Q: What surface does the binder cover on this target, a DUF596 domain-containing protein from Neisseria?

The target sequence is: MDEKQKIKILDFQIDLSSIFNSYKNQMGINIQDENLKNNFCSFMEELLNDGSIRLHDYTDGIGIPLTGTSKEQVQKLKDIWPTLEDAQAIWPEDPWYYLEWLWWDIACPIDLADLPNIDIYEQA

The starting minibinder, 84 residues long, is: SALRARAARILAGPLERYQPWYEELQRKLADAERRGESDAKITKLRILVERVRDKLIEIARPLIIIGPPEDVPYYREVLEELQS

Here is the predicted structure of the unmutated complex.
Amino acid sequence: MDEKQKIKILDFQIDLSSIFNSYKNQMGINIQDENLKNNFCSFMEELLNDGSIRLHDYTDGIGIPLTGTSKEQVQKLKDIWPTLEDAQAIWPEDPWYYLEWLWWDIACPIDLADLPNIDIYEQA
Amino acid sequence: SALRARAARILAGPLERYQPWYEELQRKLADAERRGESDAKITKLRILVERVRDKLIEIARPLIIIGPPEDVPYYREVLEELQS
């Protein structure tokens, strides 16, 4: 992925939910695409490798830095990623909306370490 | 269900994380407007304020549905304040 496209995806995104949906929209991929999960996870690994993002685990309400290689950290995200059956059990009225939005916001314990520093936007 | 209850408990943390950020961004925006800073900076701050506000709303709404009954009135209050 070139640097210009990466910047466009990340611009003003405040959390993993917004990065995921920005990535999906910029790449022209819909939520039902079976490759979306793996493609997004590969993108996440790149972002961790180049220091564009840092991840915390919020399971206990406070952020604890994820440890390990970028690949290992992304694997933790893959391991908790819900199936359609999980989504159907949790949010039966619209399981795809759950997978696209709600899971990230209400159930995923992994998220960005920090709100984007407002001072970085002053440099643009 | 136990999955829904666990999810609601986890997300209370993000709500507490985003609320101070929202307040800080609002202060920065008000200060920038008072000082007459550039239109570009003011626009960027407005975008960030709106995105954090929208995030708080998107967290509070499902928590009203799946949250512990004792916490639901708090989540409703948060939502009402954000939408006022």

A: It covers a mix of hydrophobic and acidic patches. Binder helix 3 runs from target Phe12 and Ile14, past Asp15 and Asp105, to Leu102 and Trp91. Helix 2 meets target Asp15, Tyr58, Asp111 and Leu115, while helix 1 and the following loop reach target Ile90 and Ile106. All structures and binding outcomes here are predictions, with no measured affinities behind them.

Q: What does I10Y/E58F do?

A: It ranks about level with the start, which stays the best design so far. Binder Ile10 and Glu58 only graze the target, whereas Tyr10 rests against target Ala107 and Pro109, and Phe58 against target Tyr97, Trp101, Leu102 and Asp105. The rings add contact without a clear predicted benefit.

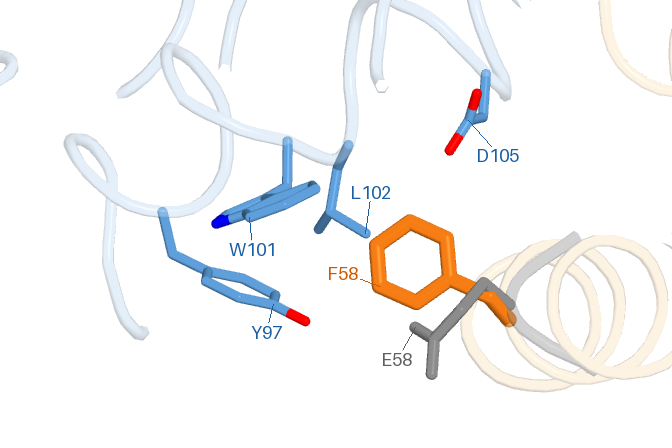
Binder substitution E58F, with the old side chain in gray, the new one in orange, and target Tyr97, Trp101, Leu102 and Asp105 in blue. Dashes in these pictures mark polar contacts in a single prediction; some don't hold up in repeat predictions, and the text doesn't count them.

Q: And R17L/L48V?

A: This variant ranks worse and cannot be placed reliably on the target. Originally, binder Arg17 hydrogen-bonds to target Tyr58 and forms a salt bridge with Asp111, while binder Leu48 lies against target Phe12, Ile118 and Tyr121. Leucine cannot make those polar bonds and valine has less reach, so either substitution could be responsible.

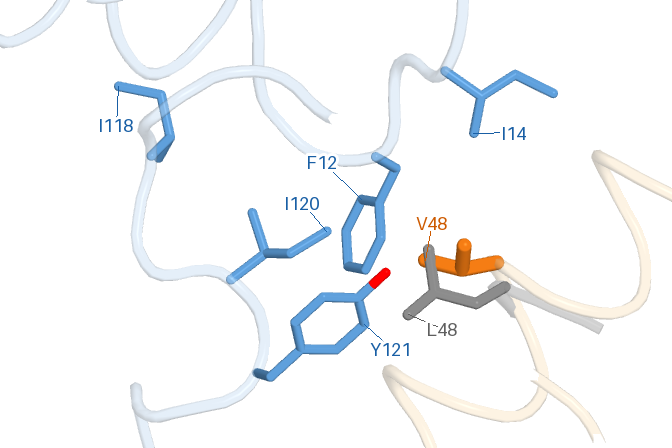
L48V beside target Phe12, Ile14, Ile118 and Tyr121.

Q: How does R4Y/A7M fare?

A: The ranking hardly moves, so the start is kept. In binder helix 1, Tyr4 gives up the arginine's contact with target Ile90, and Met7 reaches target Trp91, where alanine only brushes Ile106 and Ala107. The binder also shifts, gaining contacts with target Ile106 and Asp11 and losing some with Tyr121 and Glu122. These changes may cancel out.

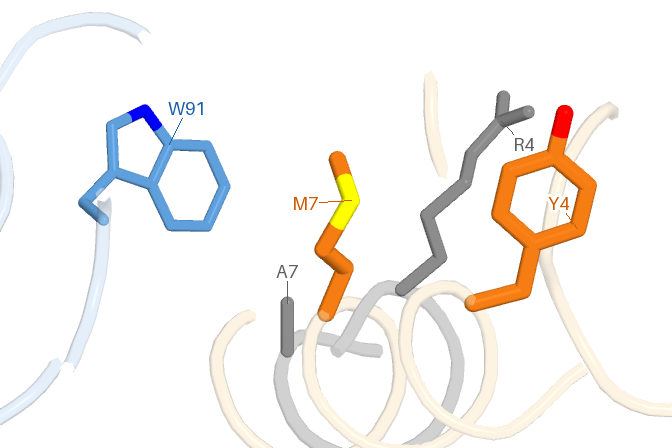
R4Y/A7M near target Trp91, with the old binder laid onto the new pose.

Q: What about L48E/K55E?

A: The modelled interaction gets far weaker, and no dependable pose emerges. Binder Leu48 normally occupies the hydrophobic patch around target Phe12, and binder Lys55 forms salt bridges with target Asp15 and Asp105. Glutamates would put one negative charge against nonpolar side chains and another beside two acids, both probably costly.

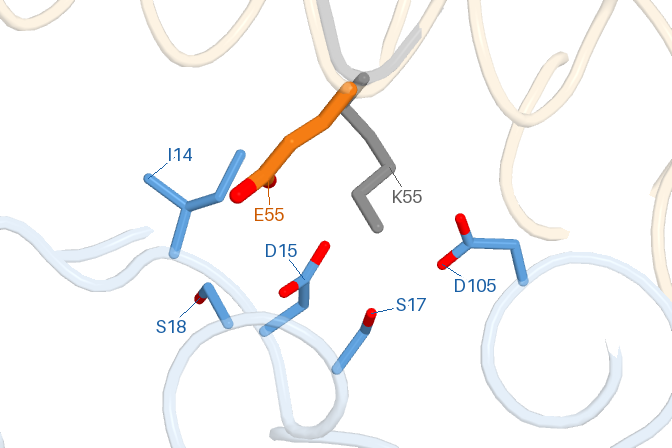
K55E near target Ile14, Asp15 and Asp105, with the variant laid onto the earlier design's pose.

Q: What happens with A7Y/R17Q?

A: It ranks worse, with an uncertain placement. Glutamine lacks the charge that pairs binder Arg17 with target Asp111, and tyrosine adds bulk where binder Ala7 skims target Ile106 and Ala107. Both variants lacking Arg17 fall back, suggesting that it matters, though neither isolates it.

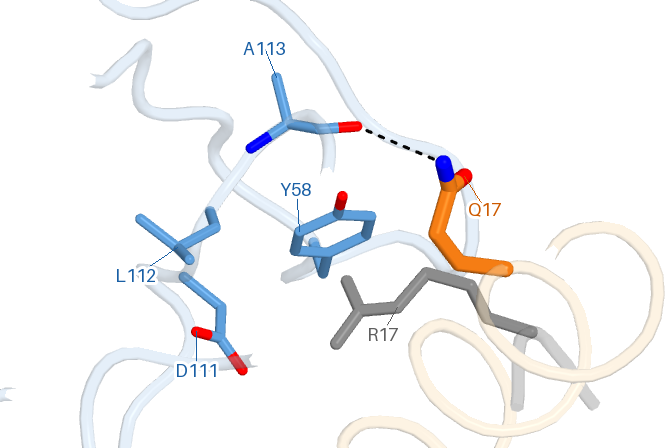
R17Q beside target Tyr58, Asp111, Leu112 and Ala113.

Q: And K28V/V52M?

A: This also ranks worse than the start. Binder Lys28 has no lasting target contact, while binder Val52 sits against target Ile14. Methionine might crowd that spot, or valine, a poor helix former, might unsettle helix 2. Without a trustworthy pose, the cause stays open.

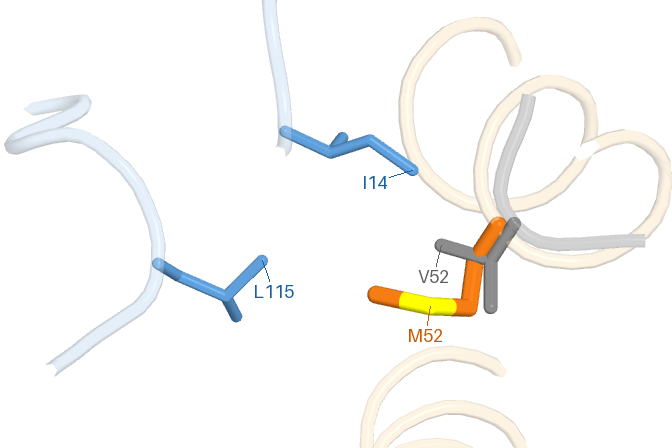
V52M beside target Ile14 and Leu115.

Q: What does G13N/E16K do?

A: The modelled interaction gets far stronger, making this the best design so far. Binder Gly13, in the loop, only grazes target Gly61, and binder Glu16, Asn13 and Lys16 make no steady contact, so direct contacts do not explain the gain. Nearby, binder Leu11 gains a backbone-to-backbone hydrogen bond with target Ile106 and contact with Pro109, although binder Pro62 leaves target Ile106. Replacing flexible glycine may settle the loop, and lysine may suit the acidic target, but their effects cannot be separated.

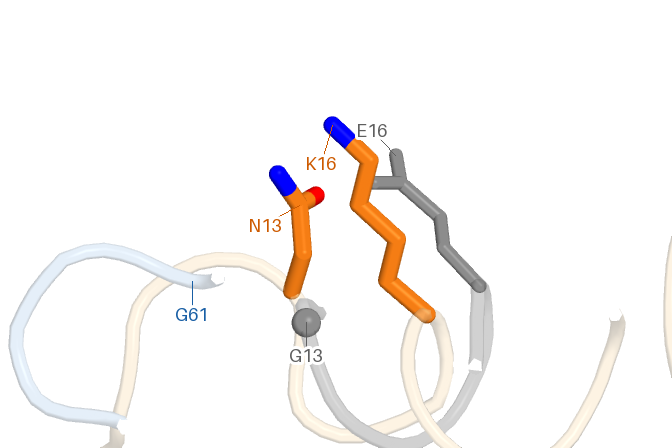
G13N/E16K near target Gly61.

Q: On that background, how does R51H/I66F compare?

A: It ranks about the same and is not carried forward. Binder His51 keeps the arginine's hydrogen bond to the backbone of target Phe12 and its contact with Ile14, and also leans on Phe12. Binder Phe66 meets target Trp91, as Ile66 does. Both replacements appear to preserve the existing roles.

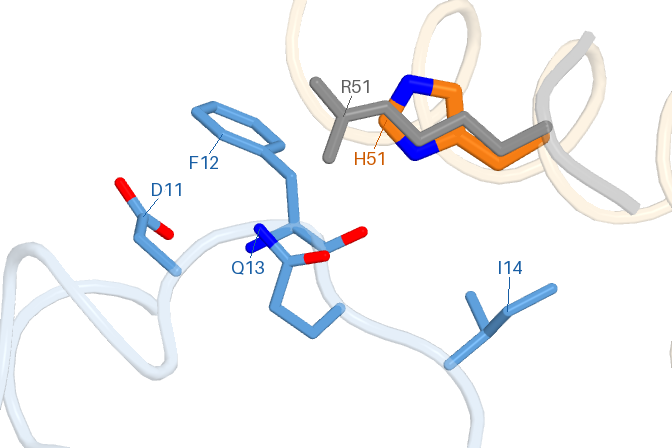
R51H beside target Asp11, Phe12, Gln13 and Ile14.

Q: What about P14S/Y18H?

A: That pair ranks far worse. Binder Ser14 loses the proline's contact with target Ile106, and binder His18 only brushes target Ile14 and Asp15, losing the tyrosine's hydrogen bond to Asp15. The binder shifts, making new contacts with target Tyr58, Gly61 and Gln13, but its Leu11 loses the backbone bond and its hold on target Ala107 and Pro109. Rigid proline may help position the loop, though both substitutions could contribute.

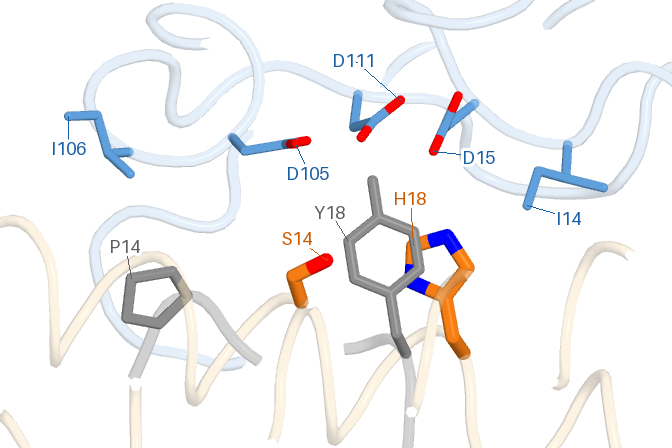
P14S/Y18H near target Ile14, Asp15, Asp105 and Ile106.

Q: And Y18R/E58I?

A: The modelled interaction gets weaker. Binder Arg18 trades the tyrosine's hydrogen bond and packing with target Asp15 for salt bridges to Asp15, Asp105 and Asp111. Binder position 58 scarcely reaches target Tyr97 either way. The contacts do not explain the decline, and they show that extra salt bridges need not improve a prediction.

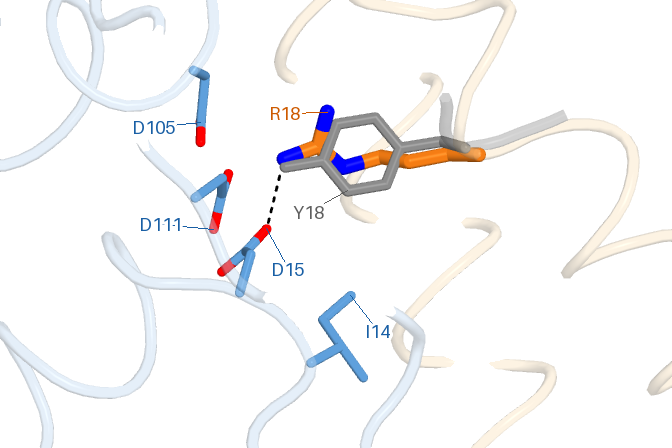
Y18R among target Ile14, Asp15, Asp105 and Asp111.

Q: How does Y18H/K44R fare?

A: It ranks better and joins G13N/E16K in the best design so far. Here binder His18 preserves the hydrogen bond and packing with target Asp15. Binder Arg44 stays against target Phe12, like the lysine, and adds a salt bridge to target Asp11, a plausible but unisolated source of the gain. Since histidine is tolerated here, the earlier P14S/Y18H loss more likely reflects Ser14 or the combination.

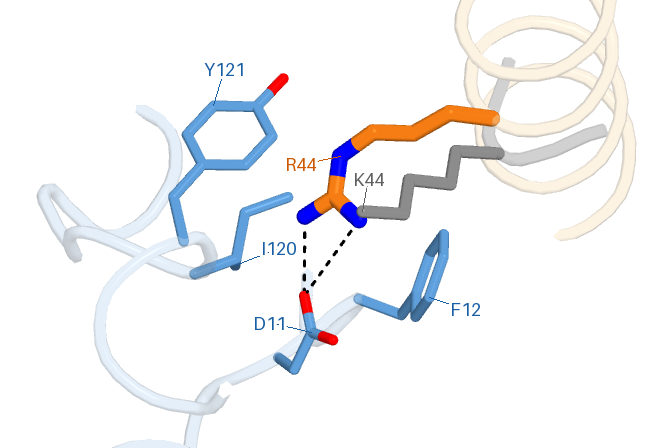
K44R beside target Asp11, Phe12, Ile120 and Tyr121.

Q: What happens with I47F/K55N?

A: It ranks far worse, and its position on the target is unclear. Beforehand, binder Ile47 touches target Phe12, while binder Lys55 lies along target Ile14, bridges Asp15 and Asp105, and hydrogen-bonds to Ser17. Short, neutral asparagine probably cannot sustain that network, and the bulkier Phe47 may also interfere.

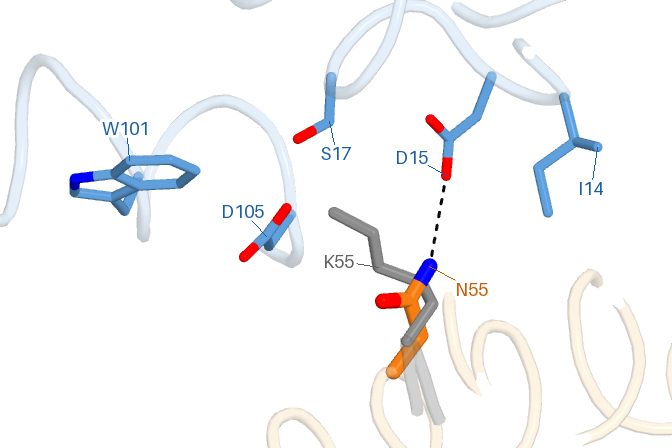
K55N among target Ile14, Asp15, Ser17 and Asp105.

Q: And L11Q/K55I?

A: The modelled interaction becomes far weaker. Binder Ile55 retains contact with target Ile14 but loses the lysine's salt bridges and hydrogen bond. Binder Gln11 keeps the backbone bond to target Ile106, yet no longer rests on Cys108 or Pro109. Every variant replacing Lys55 drops sharply, which points to its charge, although each carries a second substitution.

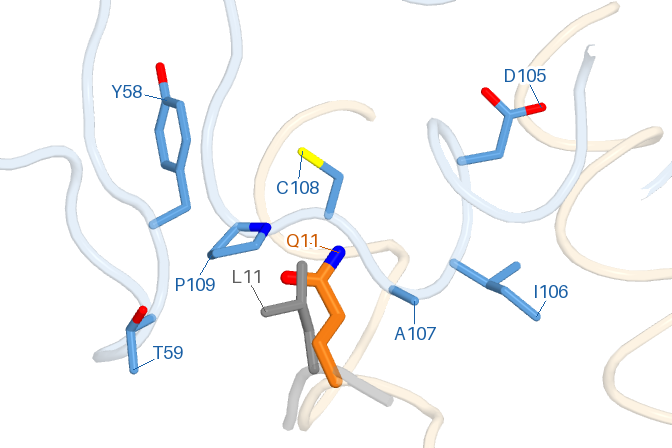
L11Q beside target Ile106, Ala107, Cys108 and Pro109.

Q: What does R51Q/I59A do?

A: This variant ranks far worse. Binder Gln51 touches target Phe12 and Ile14 but lacks the arginine's hydrogen bond to the Phe12 backbone. Binder Ala59 loses the isoleucine's contact with target Asp105. The pose shifts and binder Leu11 separates from target Ile106, suggesting that helix 3 contacts help keep the loop seated too.

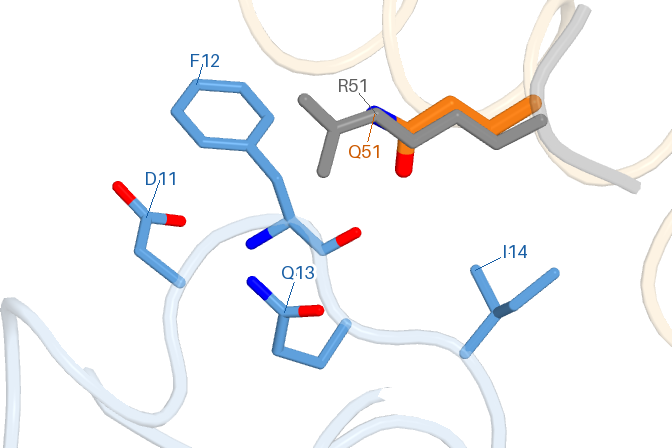
R51Q beside target Asp11, Phe12, Gln13 and Ile14.

Q: How about R44F/I66V?

A: The result is a far weaker modelled interaction. Binder Phe44 lies against target Phe12 and Tyr121 but forfeits the salt bridge to Asp11, and the smaller binder Val66 loses target Trp91. The binder moves, its Trp21 gaining contacts as others with target Asp105 and Ile106 disappear. Changing both ends of the helix 3 interface may loosen its fit.

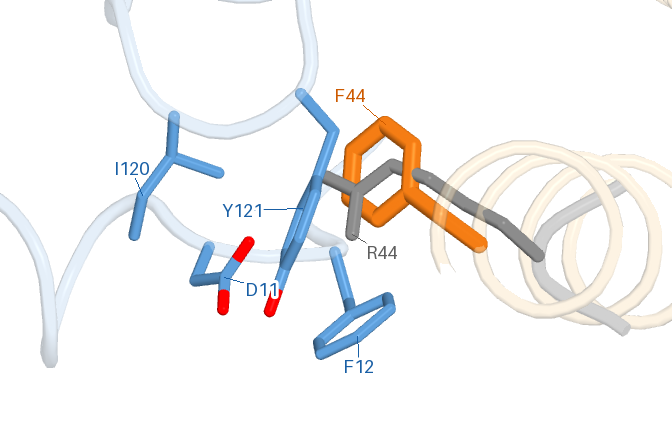
R44F beside target Asp11, Phe12, Ile120 and Tyr121.

Q: And I47H/R51H?

A: It ranks worse. Binder His47 loses the isoleucine's contact with target Phe12, and binder His51 only skims target Phe12 and Ile14, without the backbone hydrogen bond. Because His51 keeps that bond in R51H/I66F, the loss of hydrophobic Ile47 is the likelier cause, though the backgrounds differ.

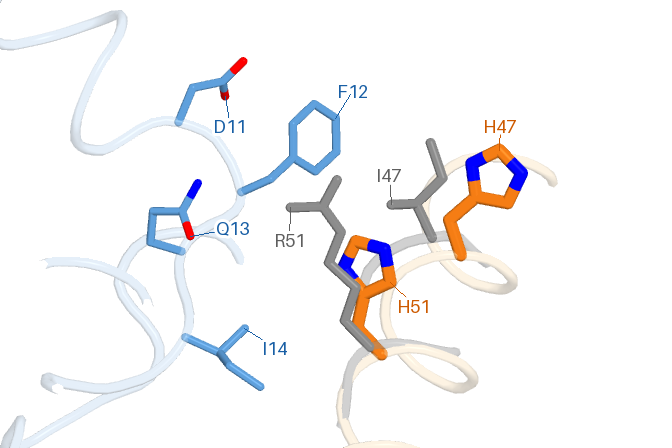
I47H/R51H near target Asp11, Phe12, Gln13 and Ile14.

Q: Which design is best overall?

A: The one carrying G13N/E16K/Y18H/K44R, which ranks far better than the start and has a confidently predicted interface.

Its sequence is: SALRARAARILANPLKRHQPWYEELQRKLADAERRGESDAKITRLRILVERVRDKLIEIARPLIIIGPPEDVPYYREVLEELQS

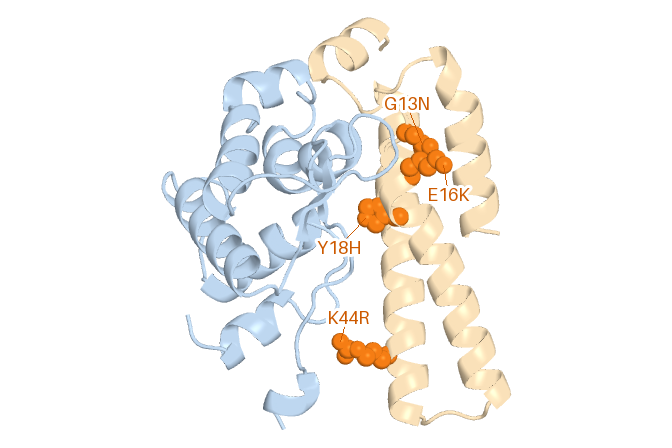
The whole final complex, with the target in pale blue, the binder in pale orange and the side chains of G13N/E16K/Y18H/K44R as orange spheres.

Q: What does this target want from a binder?

A: The predictions favor well-placed positive charges: binder Lys55 between target Asp15 and Asp105, binder Arg17 at target Asp111, and binder Arg44 at target Asp11. They also favor hydrogen-bond donors, with tyrosine or histidine at binder position 18 for target Asp15, and arginine, or sometimes histidine, at binder position 51 for the target Phe12 backbone.

Hydrophobic side chains carry much of the rest. Binder Ile47, Leu48 and Val52 cover target Phe12 and Ile14, and binder Pro62, Ile65 and Ile66 cover target Trp91. Binder Leu11 and Pro14 hold target Ile106, with Asn13 and Lys16 apparently helping as a pair.

Because the substitutions come in pairs, lessons about single positions remain inferences. Still, the predictions argue against removing those positive charges, putting arginine at binder position 18, replacing binder Pro14, or making the hydrophobic contacts smaller or polar. Extra aromatic contact at binder positions 10 and 58 brings no clear predicted gain.